# An antibody Fv against FlgN, side chain by side chain

The binder covers a helical surface of the flagellar protein FlgN from Acetobacter, together with an adjoining loop. The helices mix hydrophobic side chains with lysines and glutamates, while the loop is largely polar.

Target sequence: MSAALSKQEGLILRSFQKVCRVLEKENDFLAELKFQKITDLLPSKQKEIAALEAALVERAKMLAASGQEHTPLPPDVEKAAQDFKAMIATNQVRLQQAIETQNSVIQLILEAAQESVTGYAASGHYVQDHRAQGAMTLRSDV

Starting Fv: VH: QVQLVESGPGRVKPSQTLSLTCTVSGDSGNYIGVSYNWIRQPAGKELEWIGRILSPEITSYNPSLKSRVTISVDRSKNEFSLTLNSVTAADTAVYFCGRWNELFNEYYWGQGTLVTVSS VL: AIQMTQSPSTLSASVGDRVTITCRASQDVYKNLAWYQQKPGKAPKLLIYDATRLQSGVPTRFSGSGSGTEFTLTISSLQPDDFASYYCQQKYSPYTFGRGTKVEIK

This is the structural model for those sequences.
Amino acid sequence: MSAALSKQEGLILRSFQKVCRVLEKENDFLAELKFQKITDLLPSKQKEIAALEAALVERAKMLAASGQEHTPLPPDVEKAAQDFKAMIATNQVRLQQAIETQNSVIQLILEAAQESVTGYAASGHYVQDHRAQGAMTLRSDV
Amino acid sequence: QVQLVESGPGRVKPSQTLSLTCTVSGDSGNYIGVSYNWIRQPAGKELEWIGRILSPEITSYNPSLKSRVTISVDRSKNEFSLTLNSVTAADTAVYFCGRWNELFNEYYWGQGTLVTVSS
Amino acid sequence: AIQMTQSPSTLSASVGDRVTITCRASQDVYKNLAWYQQKPGKAPKLLIYDATRLQSGVPTRFSGSGSGTEFTLTISSLQPDDFASYYCQQKYSPYTFGRGTKVEIK
């Protein structure tokens, strides 16, 4: 493995950590129903998700150029990915709960996030797409 | 909950192009680390990985098929596709699509579609 | 490409038997090895990833062992639902699969 690959994998690790810090804040705000704070956080969330995806794509480009595109991530990066997965799972549950107990403001926030789609923003659309088109009646069936 | 469905013609004439589309529904919402894969299995034979796409700039194909294969993705439609040129009878197989995430060891497969190459 | 040699190709067993399937890689793949179950007309189902780790929802009678070039899938007490074909897949380089092991009722 080259020094450049190791440096890129360090950037990926730090990017996972940054996204997790943003998601932790959002998850806390969702649990506390602090919608204005969720709105304020959205640009940071979108930025850090996009940066994470770009960092993973850059590693994939490096590996493809050397014919090694299936090389596994180091154990510390794999652990950070698992922590991120857990944080996203919590985020999805709390977003769904917020929609079911709330209100068109949350739906508008999610629709705005969908319009700047990359990685995680597309994942949020499952909740938004099914509910935004059906208005409030789709949300009430839960 | 994630479901993948392959669609396309079940029969293709020799020398023609095979085209398949995979539609993804019930997505878990995590696209980080996702790759979109095609795999085939001729009757009574082993699975053969055809290739994958991670982004428009990043594709990886089985070397044995690379000259004939193209995979593309449209994340806005939750669809990805396979194009295999200049087919022969050897390309007759069940074709599976896969939405895989190797960072999280999540592997979702379609149920498969039979494609027969014959006159 | 990394060749995966899987044995046996066919195995006859009875309910309650301990079943062992082996997979050998033509070069070191470390722990980048998965095991799948496939029933006729169905897509493969992931059983084991990273050589030894049990996928969520898979019964504990399934276990995987090995690293490097030699890998084993074990079913500790075969159940009626386990009569199927089993495949290994290396994930270190462009993916390749073993030829499969068909587990049949004796």
């Amino acid at each position: 493995m080259s020094a450049a690959l190791s440096k890129q994998e360090g950037l990926i690790l730090r990017s996972f950590q940054k996204v997790c810090r943003v998601l932790e804040k959002e998850n806390d705000f969702l649990a506390e129903l602090k919608f204005q704070k969720i709105t304020d956080l959205l640009p940071s969330k979108q930025k850090e998700i996009a940066a994470l995806e770009a960092a993973l794509v850059e590693r994939a480009k490096m590996l493809a150029a050397s014919g090694q595109e299936h090389t596994p991530l180091p154990p510390d990066v794999e652990k950070a990915a698992q922590d991120f997965k857990a944080m996203i799972a919590t985020n999805q549950v709390r977003l769904q709960q917020a929609i079911e107990t709330q209100n068109s403001v949350i739906q508008l926030i999610l629709e705005a996030a969908q319009e700047s789609v990359t990685g995680y923003a597309a994942s949020g659309h499952y909740v938004q797409d099914h509910r935004a088109q059906g208005a409030m009646t789709l949300r009430s069936d839960v | 909950q994630v479901q993948l469905v392959e669609s396309g013609p079940g029969r293709v004439k020799p020398s023609q192009t095979l085209s398949l589309t995979c539609t993804v529904s019930g997505d878990s919402g995590n696209y980080i680390g996702v790759s979109y894969n095609w795999i085939r299995q001729p009757a009574g034979k082993e699975l053969e990985w055809i290739g994958r796409i991670l982004s428009p700039e990043i594709t990886s194909y089985n070397p044995s098929l690379k000259s004939r294969v193209t995979i593309s993705v449209d994340r806005s439609k939750n669809e990805f596709s396979l194009t295999l040129n200049s087919v022969t009878a050897a390309d007759t197989a069940v074709y599976f699509c896969g939405r895989w995430n190797e960072l999280f060891n999540e592997y979702y497969w379609g149920q498969g579609t039979l494609v027969t190459v014959s006159s | 490409a990394i060749q995966m040699t899987q044995s046996p190709s066919t195995l006859s067993a009875s309910v309650g038997d301990r079943v062992t399937i082996t997979c050998r890689a033509s070069q070191d793949v470390y722990k980048n090895l998965a095991w799948y179950q496939q029933k006729p007309g169905k897509a493969p189902k992931l059983l084991i990833y990273d050589a030894t780790r049990l996928q969520s929802g898979v019964p504990t009678r399934f276990s995987g062992s090995g690293s490097g070039t030699e890998f084993t899938l074990t079913i500790s007490s075969l159940q009626p639902d386990d009569f199927a074909s089993y495949y290994c897949q290396q994930k270190y380089s462009p993916y390749t699969f073993g030829r499969g092991t068909k587990v049949e009722i004796k």

HC and LC mark residues of the binder's heavy and light chains, and residues without a chain label belong to FlgN. Numbering runs sequentially along each chain and follows no antibody scheme. All structures and binding outcomes here are computational estimates, and none has been measured. Each round makes a change to the reference, the best design so far, and is compared with it.

## The light chain and the target loop

Round 1 changes LC asparagine 32 to tyrosine, in CDR-L1, where the asparagine only grazes Pro72. The variant ranks about level with the starting design, which remains the reference. The tyrosine rests against Pro72 and the pose shifts: the HC Phe104 backbone gains a hydrogen bond to Lys85, while HC Leu103 loses its packing against Leu73. These gains and losses may cancel.

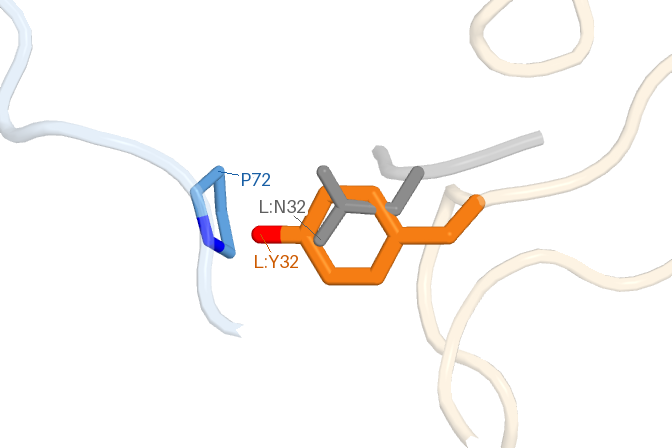
LC asparagine 32 to tyrosine beside Pro72, with the old side chain gray, the new one orange and the target blue. These views use one predicted model apiece and draw its polar contacts as dashes; the discussion ignores those that don't recur across predictions.

Round 2 changes LC tyrosine 95 to arginine. This CDR-L3 ring lies against His70. The change is predicted to be severely damaging and is dropped. No reliable pose emerges, so the reason can only be inferred: a flexible, positively charged side chain may be a poor substitute for an aromatic ring supporting the target loop.

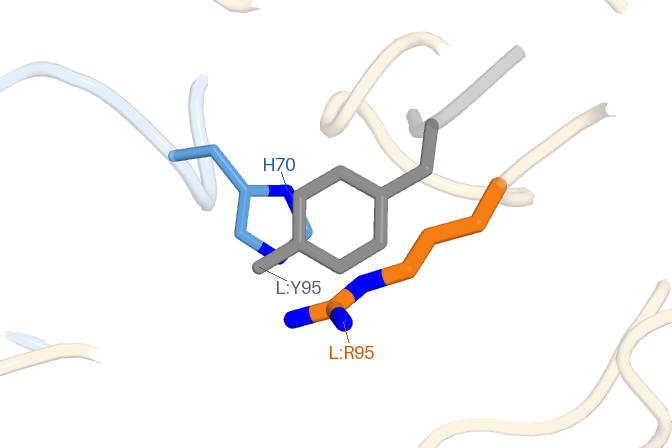
LC tyrosine 95 to arginine, shown with the target's His70.

## The heavy chain on the helices

In round 3, the change is HC leucine 54 to tyrosine, in CDR-H2. The leucine makes only marginal contact with Ala60. The modelled interface improves, and this variant becomes the reference. With a shift in pose, the tyrosine settles against both Val57 and Ala60. Its longer, flatter side chain probably covers these small hydrophobic residues more fully than leucine can.

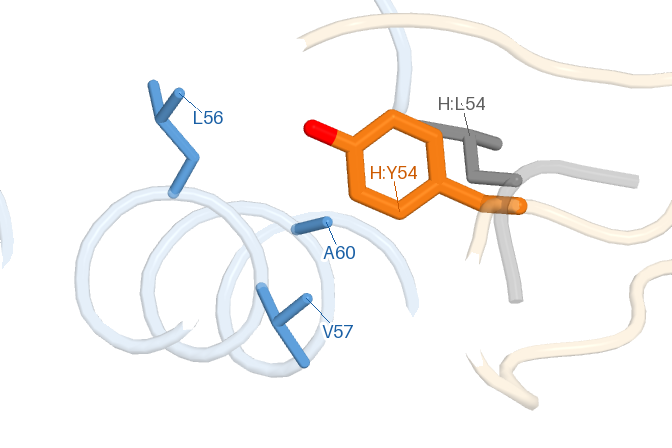
HC leucine 54 to tyrosine, with target residues Leu56, Val57 and Ala60.

Round 4 takes HC phenylalanine 104 to asparagine. From CDR-H3, the phenylalanine presses against Ala81, Phe84 and Lys85. The variant is expected to be a far weaker binder, so phenylalanine stays. The complex cannot be modelled with confidence, but a short polar amide is unlikely to replace a ring that fits among a methyl group, another ring and the hydrocarbon stem of a lysine.

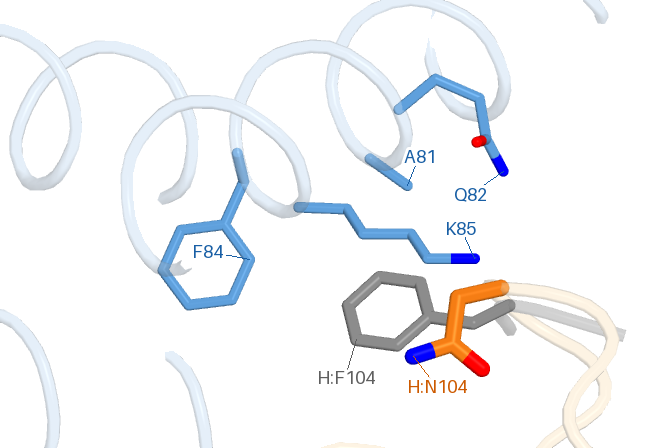
HC phenylalanine 104 to asparagine, laid onto the earlier design's pose, with the target's Ala81, Gln82, Phe84 and Lys85.

## The target loop and the helix before it

Round 5 changes LC proline 94 to alanine, in CDR-L3. The proline has no consistent contact with FlgN. The change is expected to enhance affinity and is carried forward alongside HC Tyr54.

Alanine itself only brushes Glu69, and the larger differences lie elsewhere. HC Arg52 gains a salt bridge with Glu69 and a hydrogen bond to its backbone, and LC Lys91 forms a backbone-to-backbone hydrogen bond with His70. Meanwhile, LC Tyr95 gives up its packing against His70. Proline restricts backbone geometry, so removing it plausibly lets CDR-L3 and the target loop fit together differently.

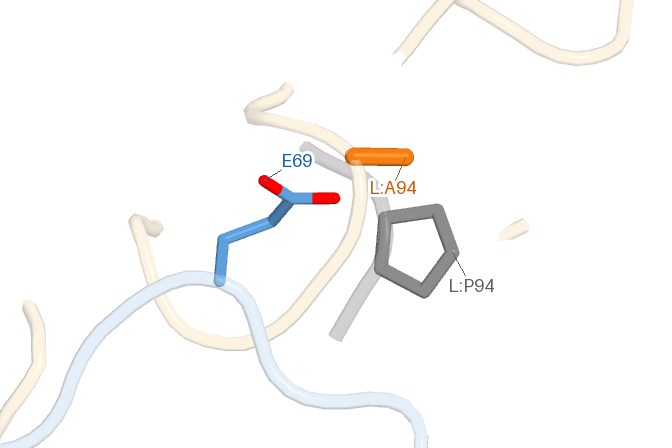
LC proline 94 to alanine, near the target's Glu69.

Round 6 shortens HC isoleucine 58 to valine. In CDR-H2, the isoleucine contacts Val57, Ala60 and Lys61. The change is predicted to be tolerated without benefit, and the reference stands. Valine keeps only the Lys61 contact. The loss may matter little because HC Tyr54 also covers Val57 and Ala60.

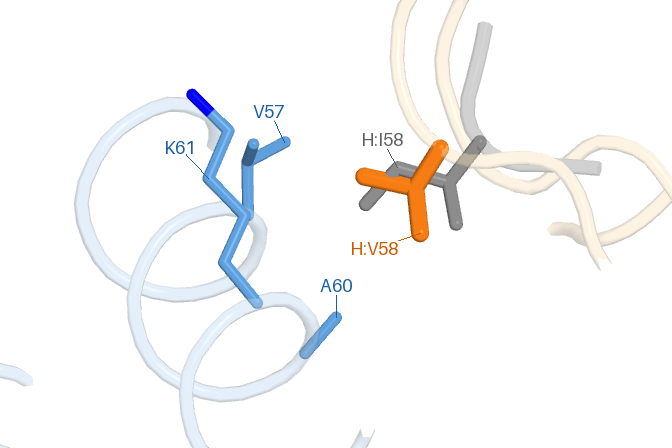
HC isoleucine 58 to valine, with the target's Val57, Ala60 and Lys61.

Round 7 changes LC asparagine 32 to serine. In the current reference, this asparagine sits against His70. Predicted affinity is about the same, so asparagine is retained. Serine makes a hydrogen bond to the His70 backbone, and LC Lys91 picks up packing against that residue, apparently an even exchange.

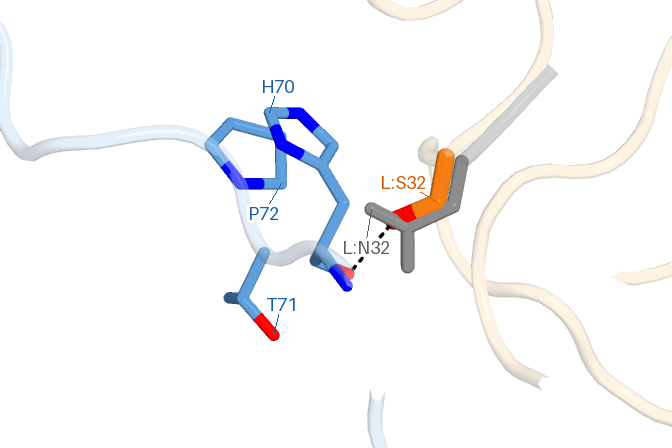
LC asparagine 32 to serine, beside target residues His70, Thr71 and Pro72.

## Around the edges of the interface

Round 8 changes HC asparagine 30 to leucine, in CDR-H1, where the asparagine scarcely reaches Phe84. The variant ranks neither better nor worse and is set aside. Leucine does lie against Phe84, but HC Ile32 loses its own contact with that ring. The hydrophobic packing seems simply to pass from one residue to another.

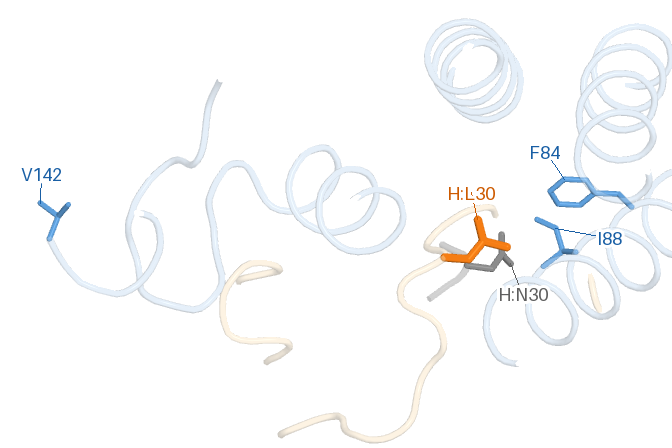
HC asparagine 30 to leucine, with the target's Phe84, Ile88 and Val142.

Round 9 takes LC alanine 94 to glycine, removing the methyl group from a residue in faint contact with Glu69. The modelled interface holds steady, and alanine remains. Glycine is just as lightly engaged with Glu69, which suggests that the methyl group contributes little.

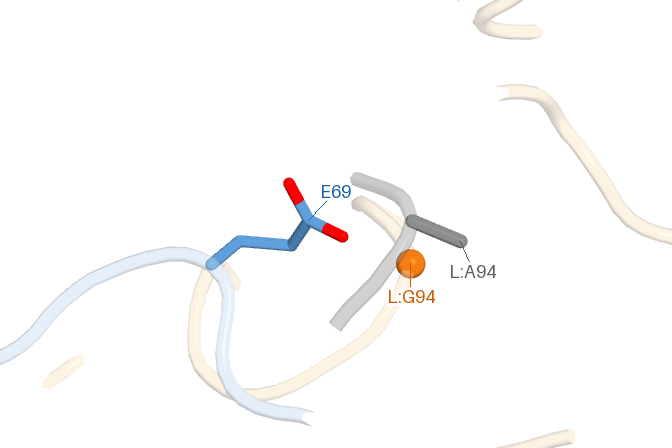
LC alanine 94 to glycine, shown with the target's Glu69.

Round 10 changes LC alanine 94 to histidine, starting from the same glancing contact with Glu69. The ranking is essentially unchanged, and the reference is kept. Although the pose shifts, histidine also only skims Glu69. Since alanine, glycine and histidine perform alike, the gain in round 5 most likely comes from losing proline.

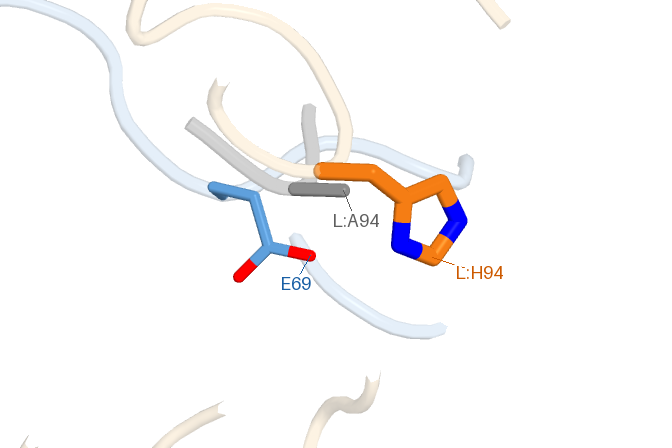
LC alanine 94 to histidine, near the target's Glu69.

Round 11 changes LC arginine 53 to lysine. The arginine, in CDR-L2, forms a salt bridge with Glu78. The variant is expected to bind about as well as the reference and is not adopted. Lysine preserves the salt bridge, and LC Lys91 gains packing against His70. Either positive side chain appears able to pair with this glutamate.

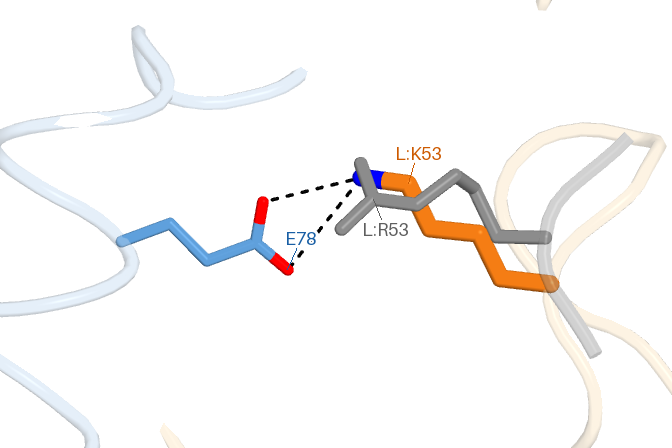
LC arginine 53 to lysine, with the target's Glu78.

In round 12, the change is HC asparagine 30 to phenylalanine, again replacing the amide that just reaches Phe84. The predicted effect is neutral, so asparagine stays. The new ring lies against both Phe84 and Ile88, and the contacts do not explain why this extra packing brings no advantage.

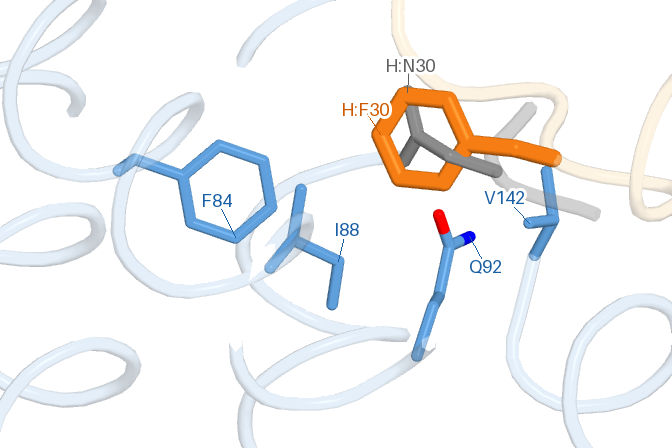
HC asparagine 30 to phenylalanine, with target residues Phe84, Ile88, Gln92 and Val142.

## CDR-L3 and CDR-H3

Round 13 changes LC tyrosine 92 to histidine. The tyrosine leans on Gln68, and its backbone forms a hydrogen bond with the backbone of Glu69. The variant ranks alongside the reference without replacing it. Histidine keeps both interactions, and LC Asn32 gains a hydrogen bond to the His70 backbone. A smaller ring seems sufficient here, and the backbone bond needs no particular side-chain group.

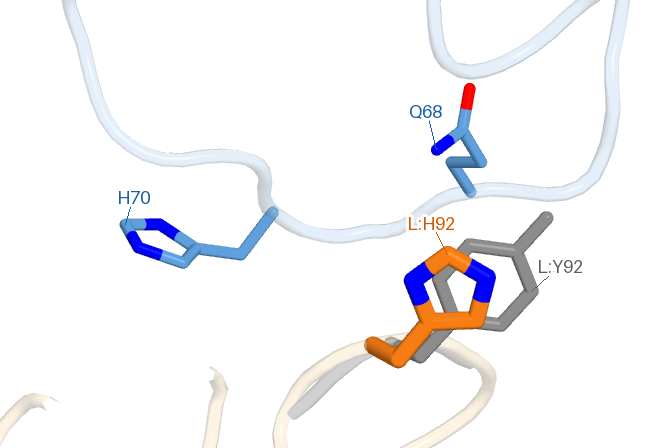
LC tyrosine 92 to histidine, with the target's Gln68 and His70.

Round 14 changes HC asparagine 105 to histidine, in CDR-H3, where the asparagine is in slight contact with Gln82. The change is predicted to be advantageous and joins the reference. Histidine lies against Glu78 and forms a hydrogen bond with it, while the HC Leu103 backbone gains a hydrogen bond to Gln82. LC Arg53 loses its salt bridge with Glu78. The imidazole ring offers both a flat surface and a hydrogen-bond donor, which, together with the new backbone bond, may outweigh that loss.

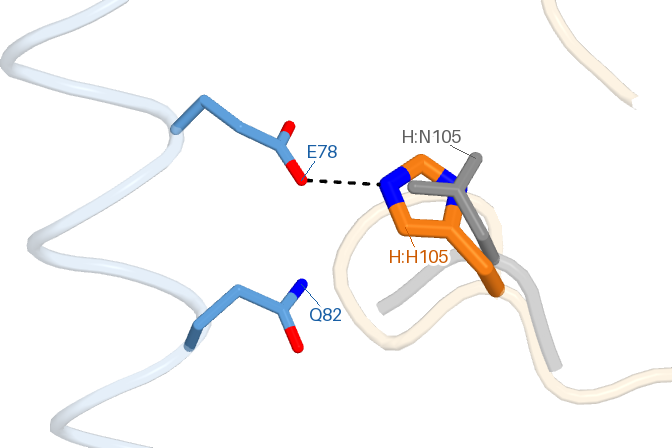
HC asparagine 105 to histidine, with the target's Glu78 and Gln82.

## The interface as a whole

The best design of the series combines HC Tyr54, LC Ala94 and HC His105. It ranks far better than the start, and its interface is predicted with confidence.

Final Fv: VH: QVQLVESGPGRVKPSQTLSLTCTVSGDSGNYIGVSYNWIRQPAGKELEWIGRIYSPEITSYNPSLKSRVTISVDRSKNEFSLTLNSVTAADTAVYFCGRWNELFHEYYWGQGTLVTVSS VL: AIQMTQSPSTLSASVGDRVTITCRASQDVYKNLAWYQQKPGKAPKLLIYDATRLQSGVPTRFSGSGSGTEFTLTISSLQPDDFASYYCQQKYSAYTFGRGTKVEIK

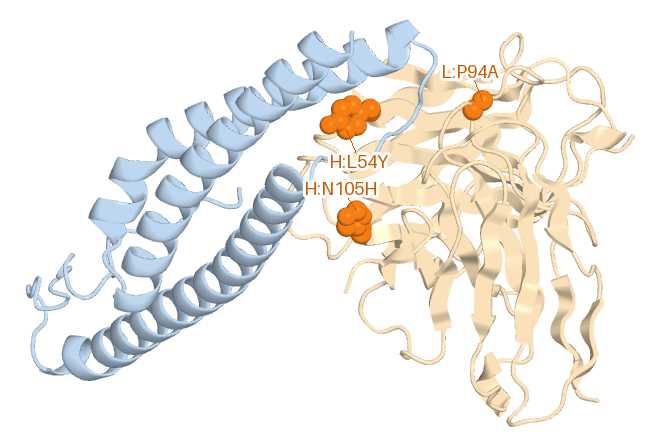
The whole final complex, with FlgN pale blue, the binder pale orange and the side chains that differ from the start as orange spheres.

On the helices, the predictions favor aromatic rings over hydrophobic patches: HC Phe104 against Phe84 and Lys85, and HC Tyr54 over Val57 and Ala60. They also favor histidine over asparagine at HC 105, facing Glu78. HC Ile32 and HC Leu103 add nonpolar packing, and salt bridges join HC Glu57 to Lys61, HC Arg75 to Glu53 and HC Glu106 to Lys85, although no round tests these residues.

Along the target loop, the predictions favor keeping LC Tyr95, which now lies against Glu69, and a residue other than proline at LC 94. In this arrangement HC Arg52 pairs with Glu69, and CDR-L3 meets the loop backbone to backbone. Larger hydrophobic side chains at HC 30, the alternatives tried at LC 32 and conservative changes at HC 58, LC 53 and LC 92 make little predicted difference. The changes to avoid most are those that trade the ring at HC 104 for a small polar side chain or the ring at LC 95 for a positively charged one.